Substitutions in a minibinder for an Enterococcus protein

The target is an iron-sulfur cluster biosynthesis family protein from Enterococcus.

Target sequence: MKITLDEAAKEKLSAHLDSNKQLLLTFEDGVGPYSQHAMIHMQTQFSINIISPEMEKADYDEKIPSNIGDFWIKGYSREDLQEEMRIKFNPRLSAFSLSGEGGMIDDNLGFKDFTKN

Starting binder sequence: SMEAEVLKEKTKALVKGLEELKERLIANGAPRKQILFTKMLIHSGQYLVKEGDIEKMKEHIAFVTQYLANQ

Structure prediction before any mutation:
């Protein structure tokens, strides 16, 4: 599996990252400390999260390489992802999307940086 | 508590119904987004049973009961 971010997505996420931070791709099923969408949020299925090294990551046991570093996932969510994925950012809408070789996965991909209050 | 155990049993029963719905949706070629949403509700229910969060179990029970009825 791999993820490729377009240049707009790289710029947007790079503003939130440093060498100590970790990227998550979170299945928004309400499981774990970073699934913020209530179990009934039908518009968002996945989110990009940013965490610091001391924050809990026990449920995130698999990783996917990308052009900006590894995304950690809850391993059971692998079956709902694809082998070659793209993350795009639309600056006009301030919105991310996730797609793969099989088409769109989430046209309203969430984003939350948990290292900021 | 006794309330938490009652809610866990209800949640487990609803998760079973969601698993059956998921299999029907797959067999009928339903949209990927609908199948994925049903899986999200399954995983949420299983997690809530493990955590024992009474208020969230009540919300899940109410939502999933209506969701299954509308299928």
């Amino acid at each position: 599996m791999k993820i490729t971010l377009d240049e707009a997505a790289k710029e947007k996420l790079s503003a939130h990252l440093d060498s100590n931070k970790q990227l998550l791709l979170t299945f928004e099923d309400g499981v774990g400390p970073y699934s913020q969408h209530a179990m009934i949020h039908m518009q968002t299925q996945f989110s990009i999260n940013i965490i610091s090294p001391e924050m809990e990551k026990a449920d995130y046991d698999e990783k996917i390489p990308s052009n900006i570093g590894d995304f950690w996932i809850k391993g059971y969510s692998r079956e709902d992802l694809q082998e070659e994925m793209r993350i795009k950012f639309n600056p006009r809408l301030s919105a991310f999307s996730l797609s793969g070789e099989g088409g769109m996965i989430d046209d309203n991909l969430g984003f939350k940086d948990f290292t900021k209050n | 508590s006794m309330e938490a155990e009652v809610l866990k049993e209800k949640t487990k029963a609803l998760v079973k119904g969601l698993e059956e719905l998921k299999e029907r949706l797959i067999a009928n070629g339903a949209p990927r987004k609908q199948i994925l949403f049903t899986k999200m509700l399954i995983h949420s229910g299983q997690y809530l049973v493990k955590e024992g969060d009474i208020e969230k179990m009540k919300e899940h029970i109410a939502f999933v009961t209506q969701y299954l009825a509308n299928q």

Every verdict on binding below, like every structure, comes from a computed prediction and not from a measurement.

With the starting binder as the reference, what happens when M40L and Y47F are made in its second helix?

Prediction: The design ranks about the same, and neither substitution is kept. Leu40 lies against the target's Phe27, Glu28, Asp29 and Gln45 as methionine does, and adds Ala38. Phe47 still meets target Val31, so that contact needs no hydroxyl. Some polar links elsewhere drop out, including the salt bridge from binder Lys39 to target Glu79, with no evident net cost.

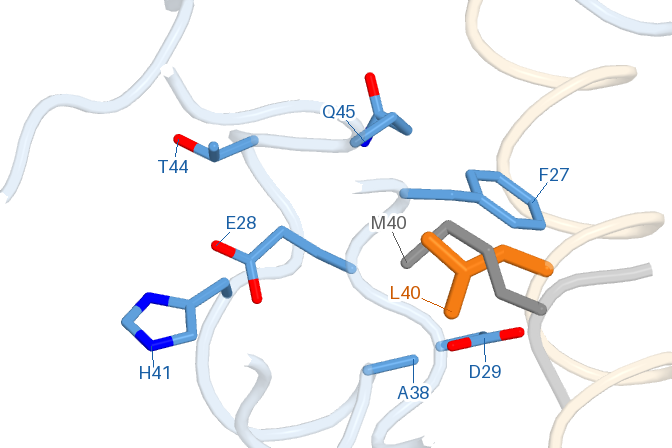
M40L near target Phe27, Glu28, Asp29 and Gln45, with the old side chain in gray, the new one in orange and target residues in blue. Only one of the repeated predictions is pictured each time, with dashes for its possible hydrogen bonds; the discussion ignores those that don't recur across predictions.

What if R32A and L48Q are made on the same helix?

Prediction: The calculation has no real preference, so the reference stands. Ala32 cannot make arginine's hydrogen bond to the backbone of target Asp80, and Gln48 gives up leucine's faint contact with target Met39. Both interactions seem dispensable, although a new hydrogen bond from binder Lys33 to the backbone of target Gln43 may compensate.

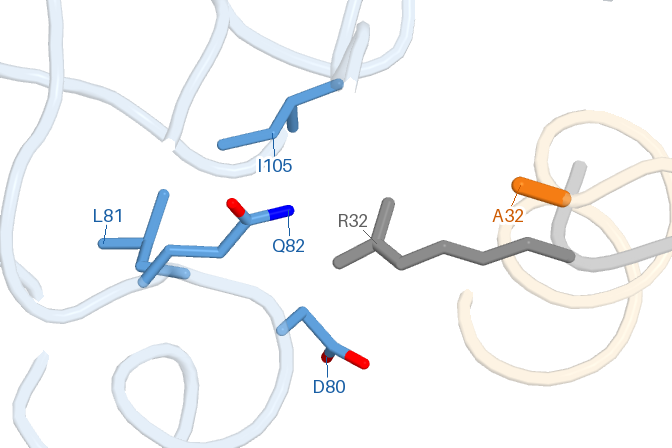
R32A beside target Asp80, Leu81, Gln82 and Ile105.

How does the binder fare with K39Y in the second helix and F63L in the third?

Prediction: It ranks lower, and both are dropped. In the reference, binder Lys39 forms salt bridges with target Glu79 and Asp80, while binder Phe63 rests on target Ile40. The variant cannot be placed reliably on the target. Removing a positive charge beside two carboxylates is a plausible cause, but its effect cannot be separated from that of F63L.

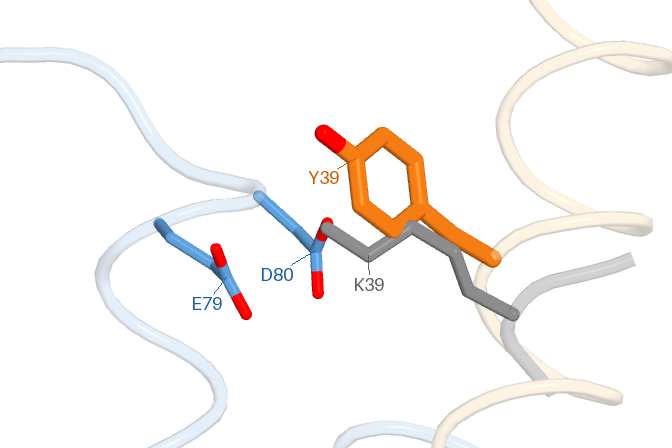
K39Y beside target Glu79 and Asp80.

What comes of pairing R32Y with S44M?

Prediction: The pair is disfavored by the calculation and is set aside. In the reference, binder Arg32 and Ser44 hydrogen-bond to the target backbone at Asp80 and Asp29, respectively. No dependable arrangement emerges for the variant. Methionine lacks serine's hydroxyl and needs more room, and tyrosine brings a rigid ring, so either could be responsible.

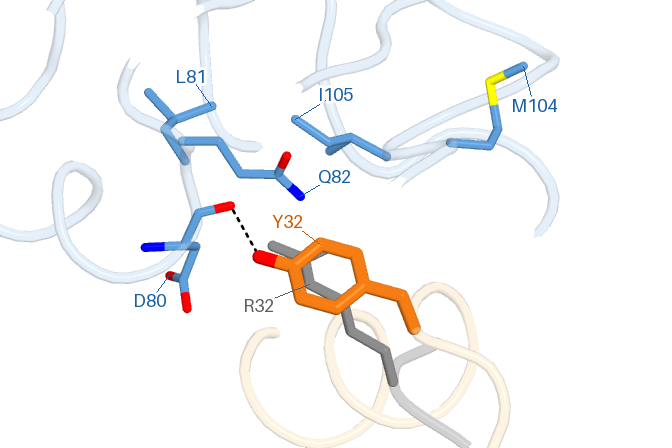
R32Y among target Asp80, Gln82, Met104 and Ile105.

And R32K by itself?

Prediction: Predicted binding is essentially unchanged, and arginine stays. Lys32 keeps the charge but loses the bond to the backbone of target Asp80, only grazing target Gln82. This single substitution gives cleaner evidence that the bond contributes little.

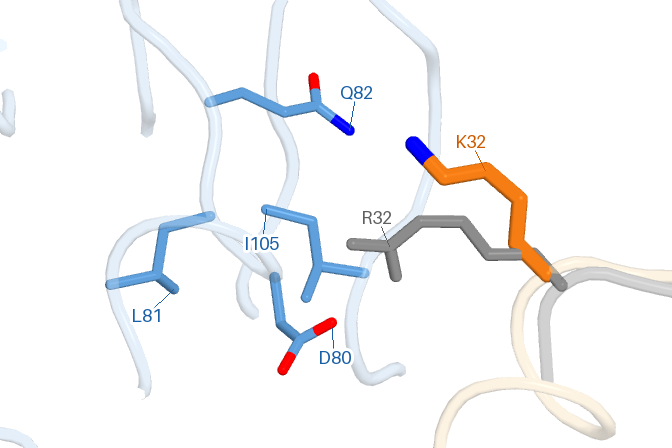
R32K near target Asp80, Leu81, Gln82 and Ile105.

What does M40Q do, in the middle of the second helix?

Prediction: This design ranks far higher and becomes the reference. Gln40 preserves methionine's packing against target Phe27, Glu28, Asp29 and Gln45 and also reaches Ala38. Its amide adds hydrogen bonds to the target's Gln45 and to the backbone at Glu28 and Thr44. Glutamine is close to methionine in size, so it probably fills the same space while satisfying polar groups that methionine and leucine cannot.

Elsewhere, binder Lys33 gains a bond to the backbone of target Gln43, and binder Phe37 and Leu48 reach target Ala38 and His37, respectively. Binder Arg32 and His43 lose their hydrogen bonds.

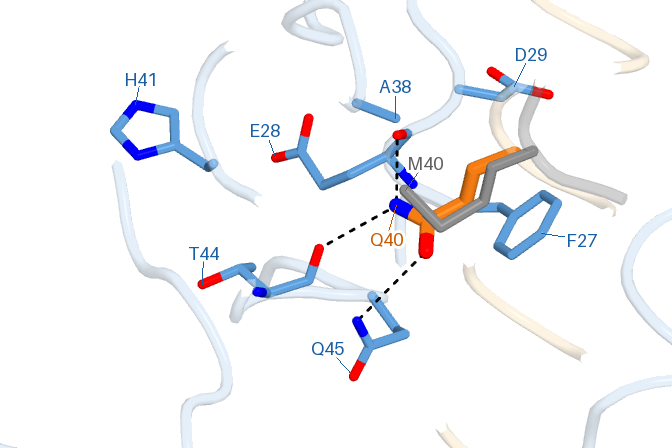
M40Q surrounded by target Phe27, Glu28, Asp29, Thr44 and Gln45.

With Gln40 in place, what is the effect of H43Y and H60Y?

Prediction: The design scores about level with the reference and is not adopted. Tyr43 covers the same target residues as histidine, namely Phe27, Asp29 and Tyr76. On the third helix, Tyr60 makes fuller contact with target Met39, while binder Lys56 loses touch with target His37. The larger rings appear to trade one contact for another.

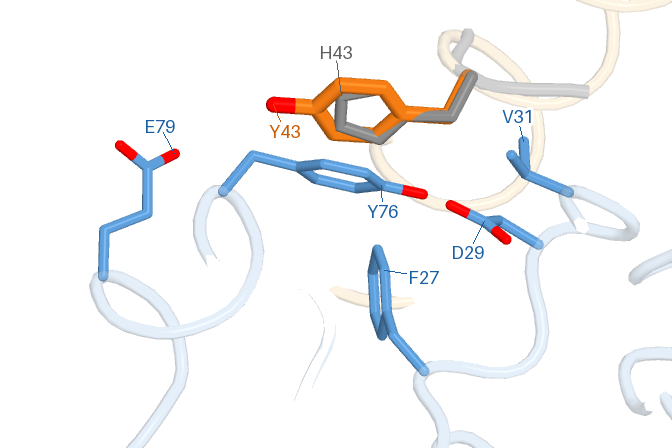
H43Y beside target Phe27, Asp29 and Tyr76.

How does the second helix take K33R?

Prediction: Predicted binding is weaker, so lysine is retained. Binder Lys33 hydrogen-bonds to both the side chain and the backbone of target Gln43, lies along target Gln43 and Gln45, and forms a salt bridge with target Asp107. Arg33 keeps only the salt bridge. Charge alone seems insufficient here, perhaps because the broad, flat guanidinium group cannot sit where lysine's compact amine does.

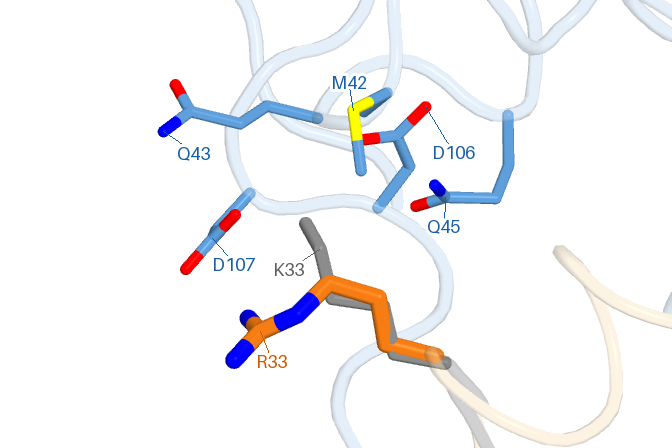
K33R near target Gln43, Gln45 and Asp107.

What follows from F37W and Q40W together?

Prediction: The design scores far below the reference and is discarded. The model finds no trustworthy placement for it. In the reference, binder Phe37 leans on target Ala38 and Met42, and binder Gln40 bonds to target Glu28, Thr44 and Gln45. Tryptophan at 40 is unlikely to reproduce that network and may crowd the site, though the added bulk at 37 could share the blame.

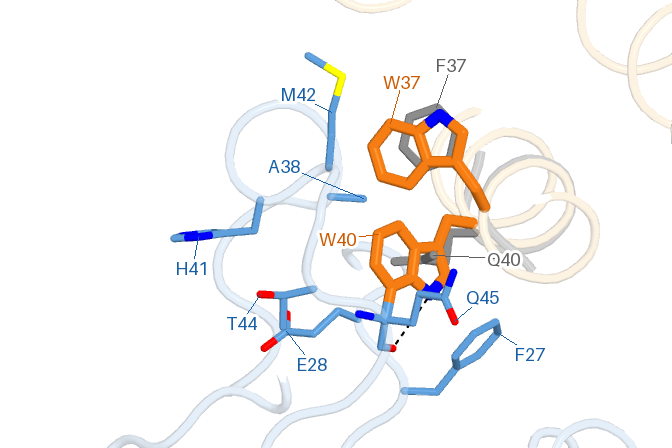
Q40W and F37W among target Phe27, Glu28, Ala38, Met42, Thr44 and Gln45.

Where does Y47L leave the design?

Prediction: It ranks roughly alongside the reference, which is unchanged. Leu47 maintains the contact with target Val31 and adds Gly30. Binder His43 and Ser44 gain hydrogen bonds to target Asp29 and the Ala38 backbone, respectively, while binder Gln40 loses contact with that alanine. A nonpolar surface at 47 seems to suffice, with or without a ring.

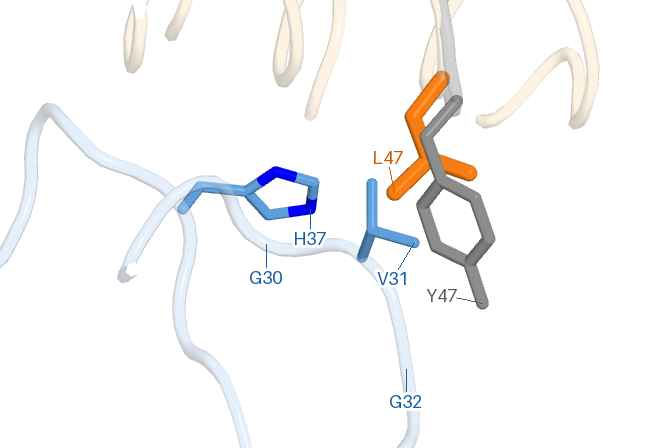
Y47L beside target Gly30, Val31, Gly32 and His37.

What if F37Q is combined with H43Y?

Prediction: The combination is favored by the calculation, and both substitutions enter the reference. Gln37 gives up phenylalanine's contact with target Ala38, but stays against target Met42 and hydrogen-bonds to its backbone. Tyr43 keeps histidine's partners. Binder Lys39 and Leu41 now reach target Phe27 and Met42, respectively, while binder Lys33 and Ser44 lose bonds to the target backbone.

Since H43Y makes no clear difference alongside H60Y, the new amide bond at 37 is the likelier explanation, but no design tests either substitution alone.

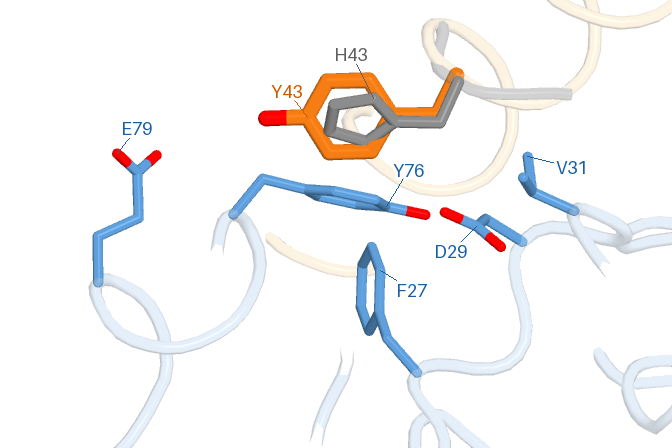
H43Y with target Phe27, Asp29, Val31, Tyr76 and Glu79.

From here, what do Q37M and K39R bring?

Prediction: The design ranks lower, leaving Gln37 and Lys39 in place. Met37 still touches target Met42 but loses the hydrogen bond to its backbone. Arg39 preserves the salt bridges with target Glu79 and Asp80, yet no longer meets target Phe27. The result fits a useful role for the amide at 37, although the shift at 39 may also matter.

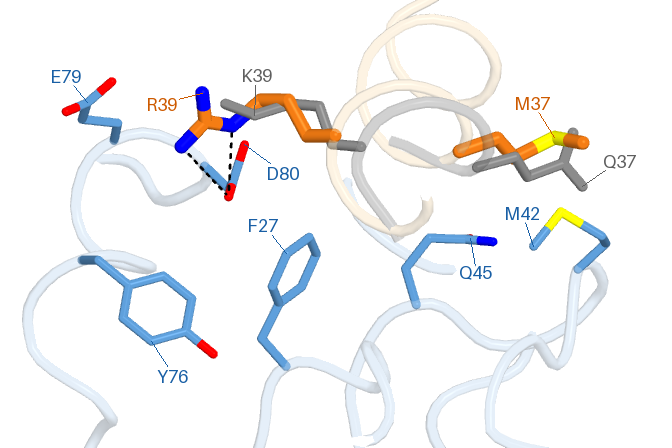
K39R and Q37M near target Phe27, Met42, Glu79 and Asp80.

How do Y43R and H60F compare with the reference?

Prediction: They score about the same and are not carried forward. Arg43 stays against target Asp29 and Tyr76 but leaves Phe27, and no salt bridge appears despite the nearby acid. Position 60 moves from target His37 to Met39. Binder Arg32 gains a bond to the backbone of target Gly102, which may help offset bonds lost from binder Lys33 and Gln40 to target Gln43 and Gln45.

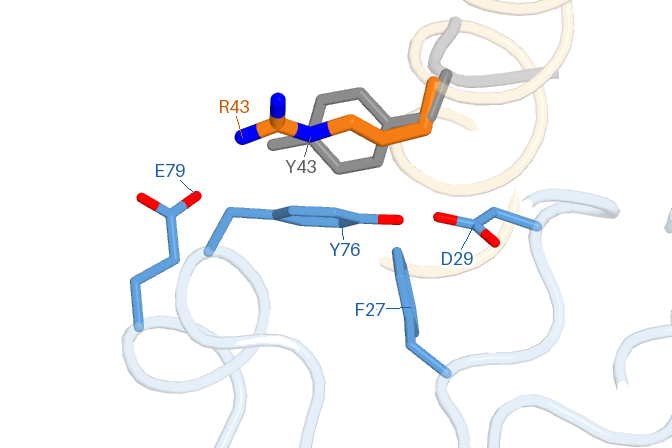
Y43R beside target Phe27, Asp29, Tyr76 and Glu79.

What happens with two valines, L36V and F63V?

Prediction: The calculation neither favors nor disfavors them, and the reference holds. Val36 retains leucine's contacts with target Gln45 and Asp80 and adds Phe27. Val63 has no lasting contact, whereas phenylalanine reaches target Met39 and Met42. Binder Lys33 loses its packing and its bond to target Gln43, but new hydrogen bonds, from its backbone to target Gln45 and from binder Arg32 to target Gln45 and Ile105, may balance the losses.

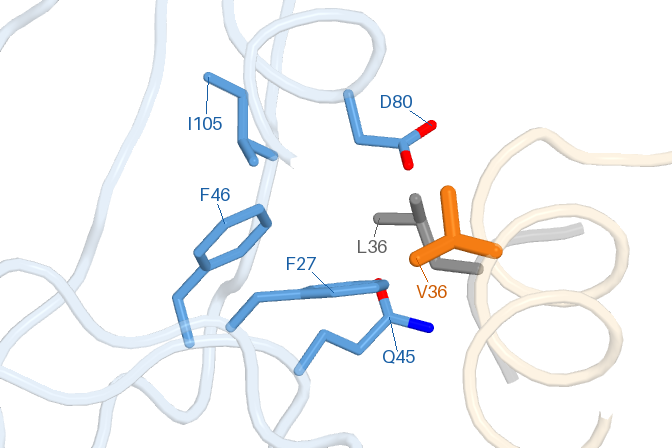
L36V among target Phe27, Gln45, Phe46 and Asp80.

What is the effect of E59D in the third helix?

Prediction: Modelled binding stays much as it is, and glutamate remains. Either acid only brushes target Met39, so shortening the side chain probably has little to disturb.

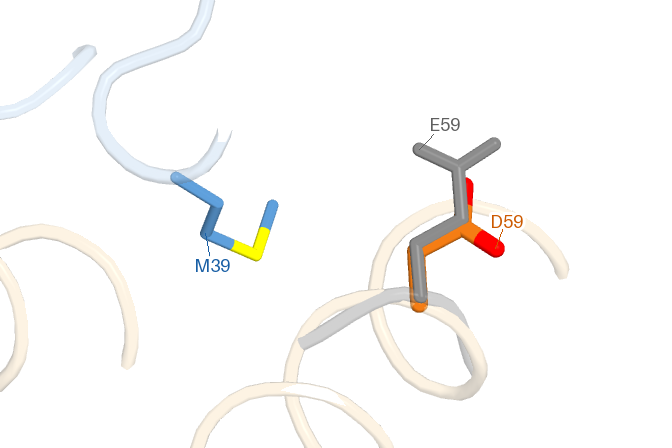
E59D beside target Met39.

How does Y47L fare now that the binder carries Gln37 and Tyr43?

Prediction: It again ranks about even with the reference, and tyrosine is kept. Leu47 extends the contact with target Val31 to Gly30 and His37. Binder Leu41 gains target Ala38 and Met39, and binder Ser44 recovers its bond to the backbone of target Asp29, while binder Lys33 loses packing against target Gln43. Broader contact does not necessarily bring stronger predicted binding.

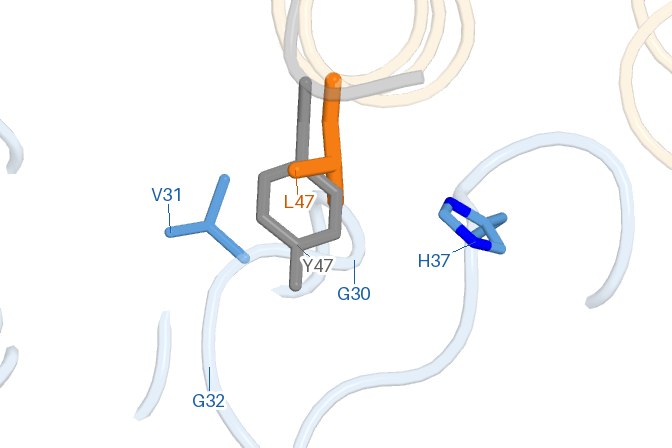
Y47L with target Gly30, Val31, Gly32 and His37.

The best design overall carries M40Q, F37Q and H43Y. It ranks far above the starting binder, and its interface is predicted with confidence.

Final binder sequence: SMEAEVLKEKTKALVKGLEELKERLIANGAPRKQILQTKQLIYSGQYLVKEGDIEKMKEHIAFVTQYLANQ

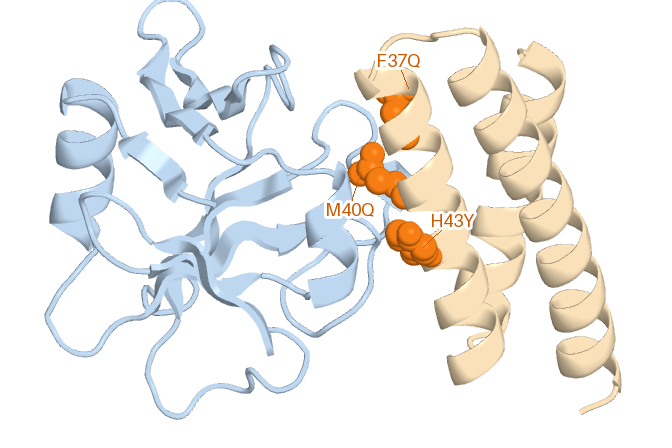
The whole final complex, with the target in pale blue, the binder in pale orange and the side chains that differ from the start as orange spheres.

So what does this target want from a binder? The predictions favor a second helix that combines packing with hydrogen bonds to the backbone of the target's loops. The clearest case is glutamine at 40, bonded to target Glu28, Thr44 and Gln45. Glutamine at 37, bonded to target Met42, is favored in company with tyrosine at 43, which lies against target Phe27, Asp29 and Tyr76. Lysine is preferred to arginine at 33, by target Gln43 and Asp107, and lysine at 39 suits target Glu79 and Asp80.

The predictions are more permissive around this core. They accept leucine or valine at 36 and tyrosine, phenylalanine or leucine at 47, and several changes at 32, 43, 59, 60 and 63 leave the ranking about the same. They argue against arginine at 33 and most strongly against tryptophans at 37 and 40 together. They also disfavor K39Y with F63L, R32Y with S44M, and Q37M with K39R, each judged only as a pair, and each removing a side chain that makes a salt bridge or a hydrogen bond to the target.